Biochemist: A lone tryptophan sits among the leucines and isoleucines of this site. The target is a Thoeris anti-defense 2-like domain-containing protein from Bacilli, possibly just one domain of it, and the binder is an antibody Fv.

Target sequence: MNIREAIDIALPKGKAITRKEWQKEERMLWIIPTNTSACMILLSNREPVERKLLLGWQPTAEDLQADDWVTY

Starting design: VH: QVQLVQSGAEVKETGESLNISCKVSGNSSTDYYISWVRQMPGNGLEWMGRIYPSNFKINYRPSFQGHVTISADKSTSTAYLQWRSLKASDTAMYYCARSPGSEDPRYINTYDLDIWGQGTMVTVSS VL: EIVMTQSPLTLPVTPGAPASISCRSSQSVLNPVGLHLLDWYLQKPGQSPQLLIYLGFMRLSGVPDRFSGSGSGTDFTLKISRVEAEDVGVYYCMQSVTGNDFGQGTRLEIK

Co-folded model of the target and the binder:
Amino acid sequence: MNIREAIDIALPKGKAITRKEWQKEERMLWIIPTNTSACMILLSNREPVERKLLLGWQPTAEDLQADDWVTY
Amino acid sequence: QVQLVQSGAEVKETGESLNISCKVSGNSSTDYYISWVRQMPGNGLEWMGRIYPSNFKINYRPSFQGHVTISADKSTSTAYLQWRSLKASDTAMYYCARSPGSEDPRYINTYDLDIWGQGTMVTVSS
Amino acid sequence: EIVMTQSPLTLPVTPGAPASISCRSSQSVLNPVGLHLLDWYLQKPGQSPQLLIYLGFMRLSGVPDRFSGSGSGTDFTLKISRVEAEDVGVYYCMQSVTGNDFGQGTRLEIK
């Protein structure tokens, strides 16, 4: 699905979205959509605890155009 | 890298005092809390309270407040759980566990209780 | 305090079969920024508890991918796709949004 469709499913439930490409590459990245001041939260399981969360995730144009978004 | 090493098993009688310890060894890349968790024989886990060793702030589960004392010695990186007067119902396994985190309100935790001590068995005979 | 209710309390499983453990909270475990502060622990026989899953779904580094967490709001699930002998023990959910509260535990057994 595209990112908008994934957000429409995940946001009301506070669930995450990810790209299939990110999981294939073992990048272990997730996005948690929010309407809070944290905006979109990037979660990286590969980073040390002090860097696992990035508030205000900045998508690339490729990320916005991708069609491999799935919900978690 | 970070390890929690607890003091040895205790056999006590009702009315006695007790102080058990939890020494933090290794370097932590982040600040942390130390929690105490009780497990009564045949029962589940029960969070008792925590201390933030950097400023000694303590949070108790209300049911334990006044019954135990949590403290820390920053110079030895050791947390303590203390009873002034033991009861038979204090017989349990006691774990210490670490949470990475900070009292800074801008800090956002991802997980808690990620490193556990080996446990201290306390047996109180009446 | 948030009451954490697990089901089942005892779960006998044939080796290689899937397992599913439910955890329900009496209140939302969502923090102010939109994260579910719900963790899963395993206590193997004679051992200290160990963290498996955080934020409801994230596997801690080194946890096998046969473990998965899911859920939202007040309902959470831990799944094991193929139970192995080393998975025997008691599983606890825990909330950390206000204080810390464990579920009662679910004892996983090989039958």

Numbering runs sequentially along each chain. Where does the antibody sit?

Structural biologist: All structures and binding effects here are computed estimates that would need confirming at the bench. That tryptophan, Trp30, lies on a target strand, as do Ile32, Ile41, Leu43 and Leu53 through Leu55. The light chain covers Trp30 and the isoleucines, while heavy CDR-H3 meets target Leu53, Leu55 and the loop from Val49 to Lys52.

Biochemist: What would you expect light L35Q to do to binding?

Structural biologist: Probably weaken it greatly. Light Leu35, in CDR-L1, rests against target Ile32 and Ile41, and with glutamine there is no reliable predicted complex. A polar amide is presumably a poor partner for those hydrocarbon side chains.

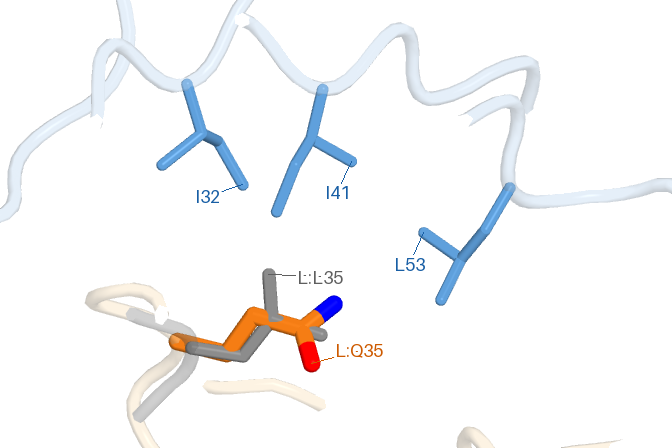
Light L35Q, laid onto the earlier pose near target Ile32, Ile41 and Leu53, with the old side chain gray, the new one orange and target residues blue. Here and below, any dashes link polar atoms that lie close in one sampled model; the text follows the consensus of the predictions, so the two can differ.

Biochemist: Is complex formation favoured or disfavoured by heavy Y107V with light F57L?

Structural biologist: Strongly disfavoured, in the prediction. Heavy Tyr107 in CDR-H3 only grazes target Val49, while light Phe57 in CDR-L2 lies against target Ala16 and Trp30. The candidate has no dependable placement. Losing the ring beside Trp30 could matter, but either mutation might be responsible.

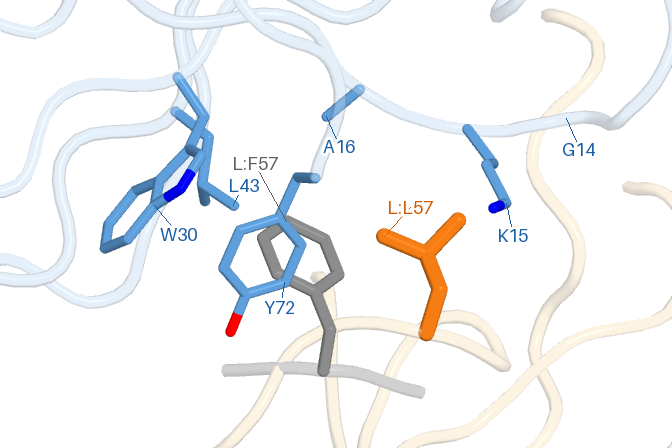
Light F57L with target Lys15, Ala16, Trp30 and Tyr72.

Biochemist: Is light L55Y a neutral change?

Structural biologist: No, it is predicted to be detrimental. Light Leu55, in CDR-L2, just brushes target Leu43, yet tyrosine leaves the binding arrangement uncertain. So faint a contact explains little, though a larger, polar-tipped ring may not fit there.

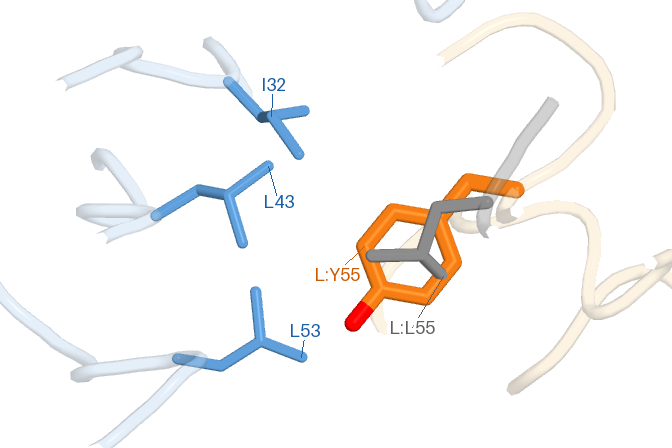
Light L55Y with target Ile32, Leu43 and Leu53.

Biochemist: Following light L35M/R59K, how does the candidate compare with the current lead, still the starting design?

Structural biologist: It is expected to bind far worse, with no trustworthy pose. Methionine replaces the branched leucine against target Ile32 and Ile41 with a more flexible chain. Light Arg59 in CDR-L2 hydrogen-bonds to target Asn45 through its backbone, which lysine could also do. I suspect position 35, but the mutations are not separated.

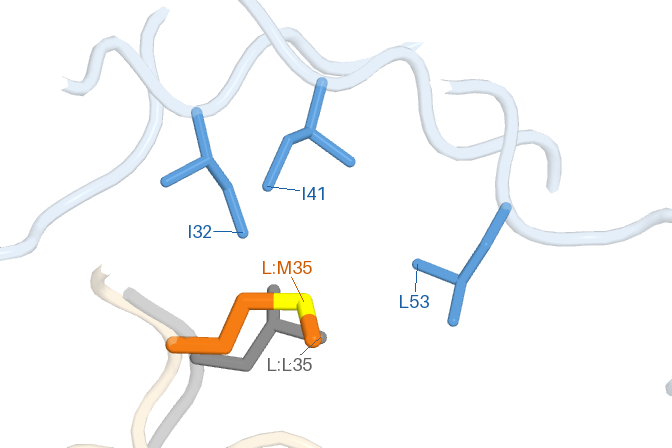
Light L35M with target Ile32, Ile41 and Leu53.

Biochemist: Is binding diminished with light V33T/F57W?

Structural biologist: Yes, predicted binding is sharply diminished. Light Val33 in CDR-L1 touches target Ala38 and makes a backbone hydrogen bond to target Thr36. Threonine adds polarity there, while tryptophan puts a bigger ring beside target Ala16 and Trp30. No convincing complex emerges to show which is tolerated less.

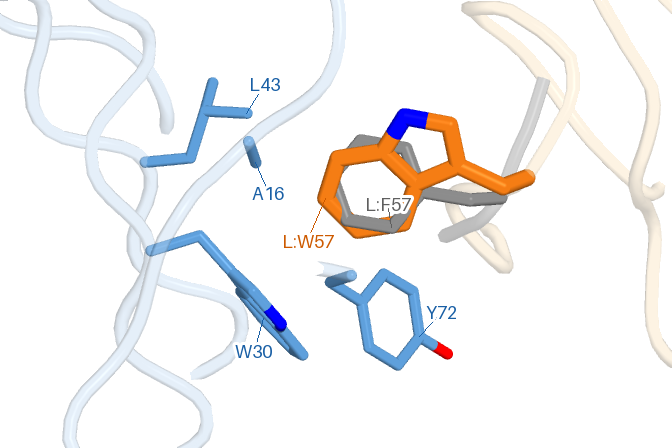
Light F57W with target Ala16, Trp30, Leu43 and Tyr72.

Biochemist: Is binding gained or reduced with heavy I108L?

Structural biologist: Gained, by a large predicted margin, and this becomes the current lead. Heavy Ile108 in CDR-H3 leans on target Leu53 and Leu55. Leucine keeps the Leu53 contact and adds a backbone-to-backbone hydrogen bond with it. The pose shifts, and heavy Arg106 pairs its backbone with target Leu55. Moving the side-chain branch away from the main chain may let the loop lie along the target strand.

There are costs. Heavy Ser29 loses its hydrogen bond to target Glu50, heavy Thr110 eases off target Leu53, and heavy Tyr111 leaves target Val49. Heavy Asp31 also settles against Glu50, despite their like charges.

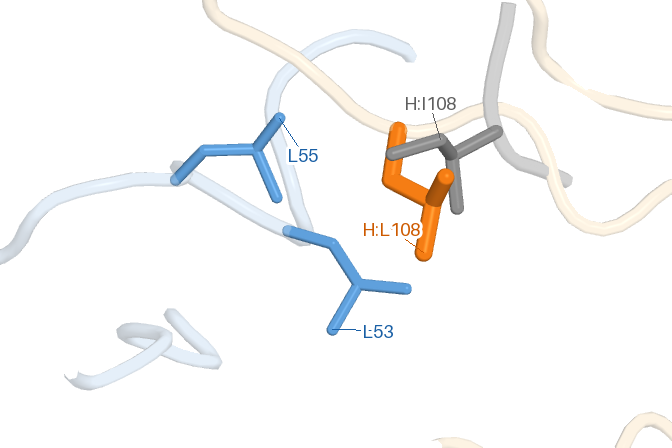
Heavy I108L with target Leu53 and Leu55.

Biochemist: What should heavy D31K/Y107H do to the strength of binding?

Structural biologist: Probably weaken it severely, as the candidate has no reliable docking. Lysine at heavy 31, in CDR-H1, ought to relieve the repulsion with target Glu50. But in the current lead heavy Tyr107 lies against target Arg51 and Leu54, and the smaller, more polar histidine may cover them poorly. The charge reversal cannot be judged separately.

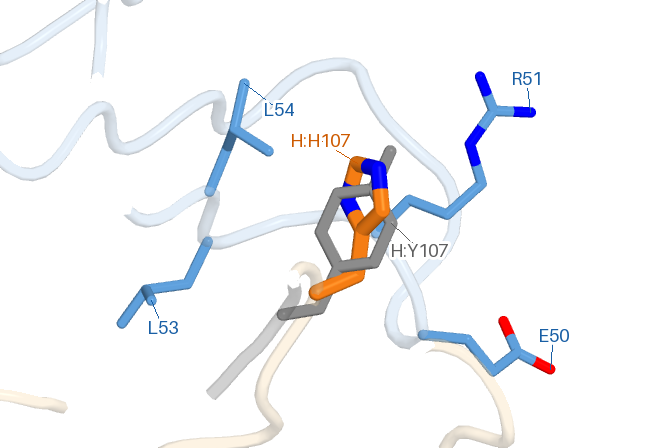
Heavy Y107H with target Glu50, Arg51, Leu53 and Leu54.

Biochemist: Does heavy R106Y/L108F favour complex formation?

Structural biologist: It is computed to disfavour it heavily. These are the residues whose backbones pair with target Leu55 and Leu53, and with both made aromatic the pose becomes uncertain. Backbone bonds still depend on side chains fitting around them, and the rings may prevent that close approach.

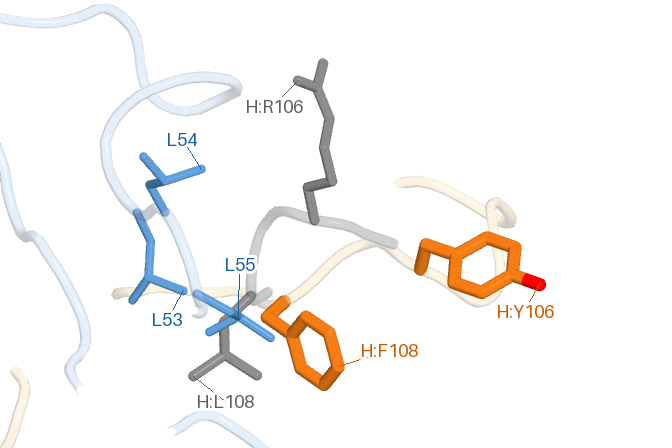
Heavy L108F and R106Y with target Leu53, Leu54 and Leu55.

Biochemist: Is heavy Y107R/D114N neutral for binding?

Structural biologist: No, it is predicted to be very detrimental, and no credible complex forms. Arginine replaces the ring on target Arg51 and Leu54, bringing positive charge near positive charge. Heavy Asp114 in CDR-H3 scarcely reaches target Val49, although removing its charge could alter the loop. Tyr107 looks valuable, but each replacement so far comes with another mutation.

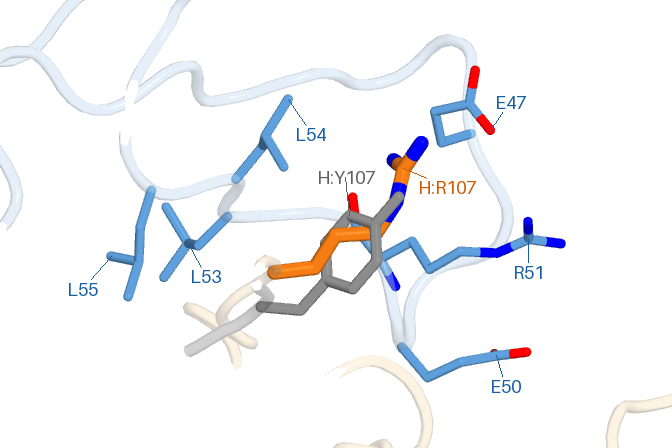
Heavy Y107R, laid onto the earlier pose, with target Glu50, Arg51, Leu53 and Leu54.

Biochemist: How does light V33Y/G34D compare with the current lead?

Structural biologist: It is modelled to bind better and takes over as the current lead, keeping heavy Leu108. Tyrosine at light 33 gives up valine's backbone bond to target Thr36, but keeps target Ala38 and reaches target Leu55. Light Gly34 hardly meets Thr36, whereas aspartate rests against it. The larger side chains plausibly cover more surface, and the credit belongs to the pair.

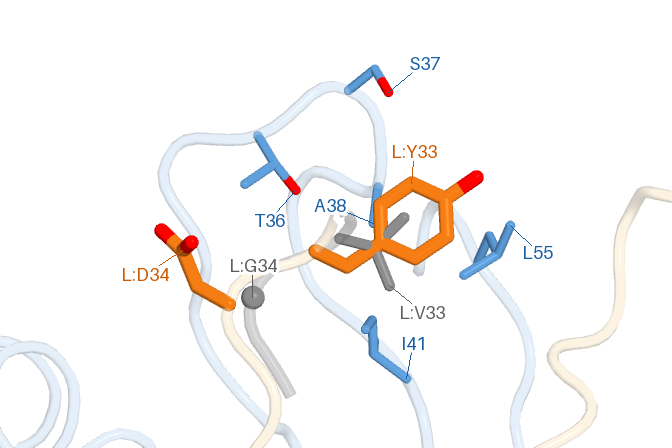
Light V33Y and G34D with target Thr36, Ala38, Ile41 and Leu55.

Biochemist: Does heavy P53L/T110I diminish binding?

Structural biologist: No, predicted binding is enhanced, and both mutations join the current lead. Heavy Thr110 in CDR-H3 only skims target Leu53, while isoleucine packs against it. Trading a hydroxyl for hydrocarbon suits that neighbour. Heavy position 53, in CDR-H2, has no consistent target contact with either residue. Ile110 is the likelier explanation, though an indirect effect of P53L remains possible.

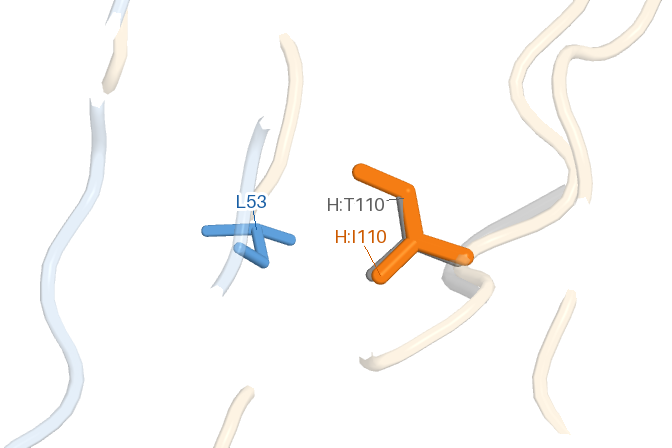
Heavy T110I with target Leu53.

Biochemist: Is binding gained or reduced with light Y33S?

Structural biologist: Reduced, by the prediction. Tyrosine sits against target Ala38 and Leu55, whereas serine makes only glancing contact with them and with target Thr34, Thr36 and Ile41. This single mutation shows that the tyrosine contributes, probably by reaching nonpolar surface that a short polar side chain cannot cover.

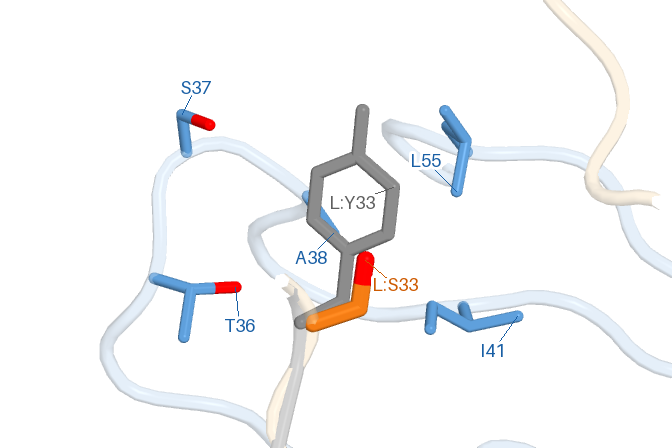
Light Y33S with target Thr36, Ala38, Ile41 and Leu55.

Biochemist: What would you expect from heavy L108P with light Y33N?

Structural biologist: Probably much weaker binding. Proline touches target Leu53 and Leu55, but the backbone bond to Leu53 disappears, consistent with proline having no amide hydrogen to donate. Asparagine at light 33 keeps target Ala38 and loses target Leu55. Heavy Asp31 and Pro100 also come away from target Glu50. Both mutations may contribute.

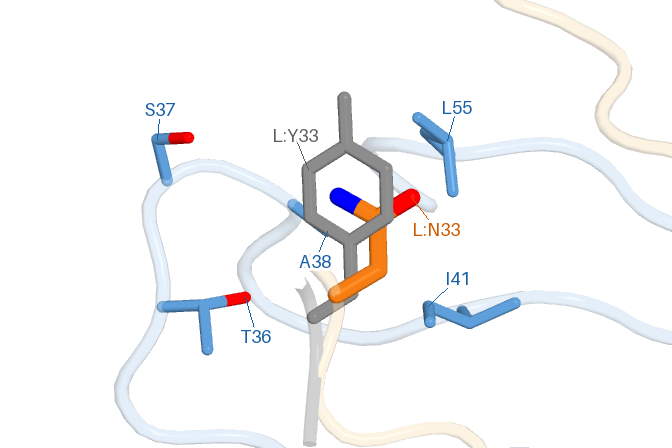
Light Y33N with target Thr36, Ala38, Ile41 and Leu55.

Biochemist: Is the complex favoured or disfavoured by heavy S54G with light Y33V?

Structural biologist: Disfavoured, as computed. Heavy position 54 in CDR-H2 makes no lasting target contact either way. Valine at light 33 touches target Thr36 and Ala38 but falls short of target Leu55. Elsewhere, light Tyr54 gains a hydrogen bond to target Asn45, and the light Phe57 backbone gains one to target Tyr72. Meanwhile heavy Pro100 leaves target Val49 and Glu50, and light Leu55 leaves target Leu53. The new bonds apparently do not repay the lost packing, though the glycine's share is unknown.

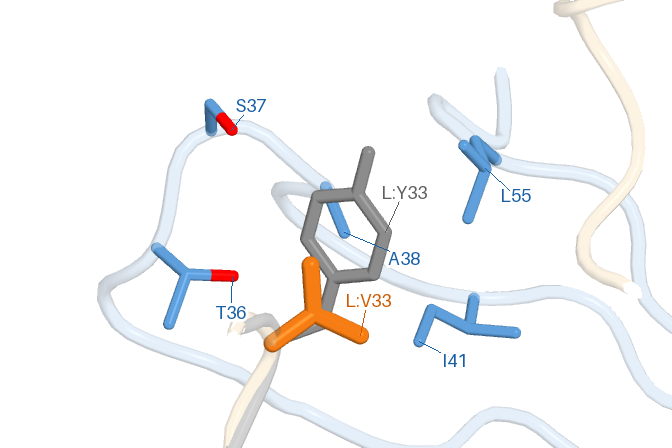
Light Y33V with target Thr36, Ala38, Ile41 and Leu55.

Biochemist: Is light Y33L/F57N a neutral change?

Structural biologist: No, it is expected to be highly detrimental, leaving no dependable pose. Leucine removes the ring from target Ala38 and Leu55. Asparagine removes the one at light 57, which in the current lead lies against target Lys15, Ala16 and Tyr72. Either loss of broad, flat surface could account for it.

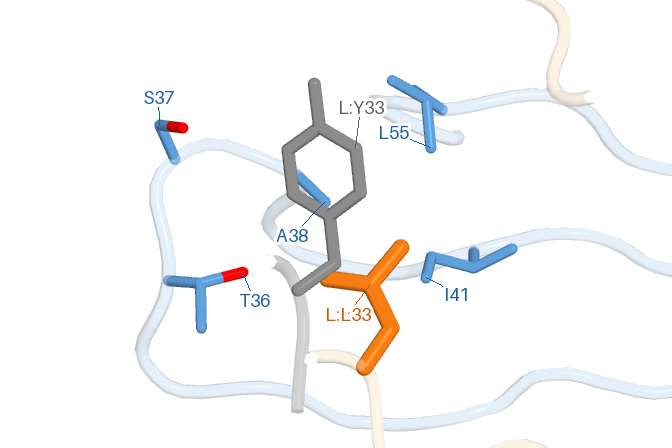
Light Y33L with target Thr36, Ala38, Ile41 and Leu55.

Biochemist: Which design comes out best overall?

Structural biologist: The one carrying heavy P53L/I108L/T110I and light V33Y/G34D. Its interface is confidently modelled, and it is predicted to bind far better than the start.

Final design: VH: QVQLVQSGAEVKETGESLNISCKVSGNSSTDYYISWVRQMPGNGLEWMGRIYLSNFKINYRPSFQGHVTISADKSTSTAYLQWRSLKASDTAMYYCARSPGSEDPRYLNIYDLDIWGQGTMVTVSS VL: EIVMTQSPLTLPVTPGAPASISCRSSQSVLNPYDLHLLDWYLQKPGQSPQLLIYLGFMRLSGVPDRFSGSGSGTDFTLKISRVEAEDVGVYYCMQSVTGNDFGQGTRLEIK

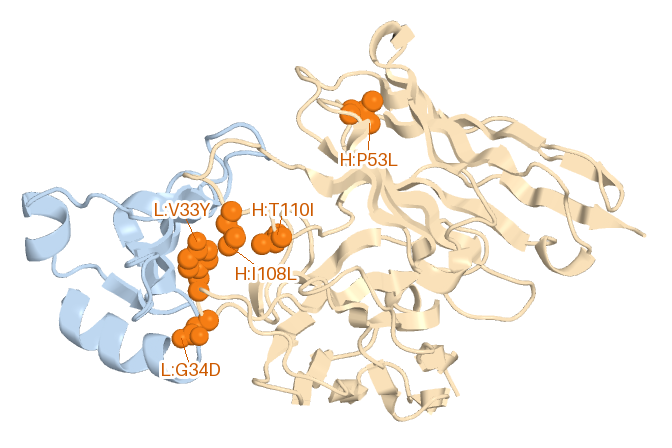
The whole final complex, with the target pale blue, the binder pale orange and side chains that differ from the start as orange spheres.

Biochemist: So what does this target want from a binder?

Structural biologist: The predictions favour backbone pairing along its Leu53 to Leu55 strand, surrounded by well-fitted nonpolar side chains. Heavy Arg106 and Leu108 supply the pairing, with leucine clearly preferred to isoleucine at 108. Heavy Tyr107 offers a ring to target Arg51 and Leu54, and heavy Ile110 adds hydrocarbon against target Leu53.

On the light chain, they favour a large aromatic at 33 reaching target Ala38 and Leu55, with Asp34 beside it, and leucines at 35 and 55. Light Phe57 and Met58 cover the region around target Ala16, Trp30 and Tyr72.

They argue against a small polar residue at light 33, glutamine at light 35 and tyrosine at light 55. Less certainly, since those mutations come in pairs, avoid proline at heavy 108, added rings at heavy 106 and 108, and replacing heavy Tyr107 or light Phe57. Whether relieving the like charges of heavy Asp31 and target Glu50 would help remains open.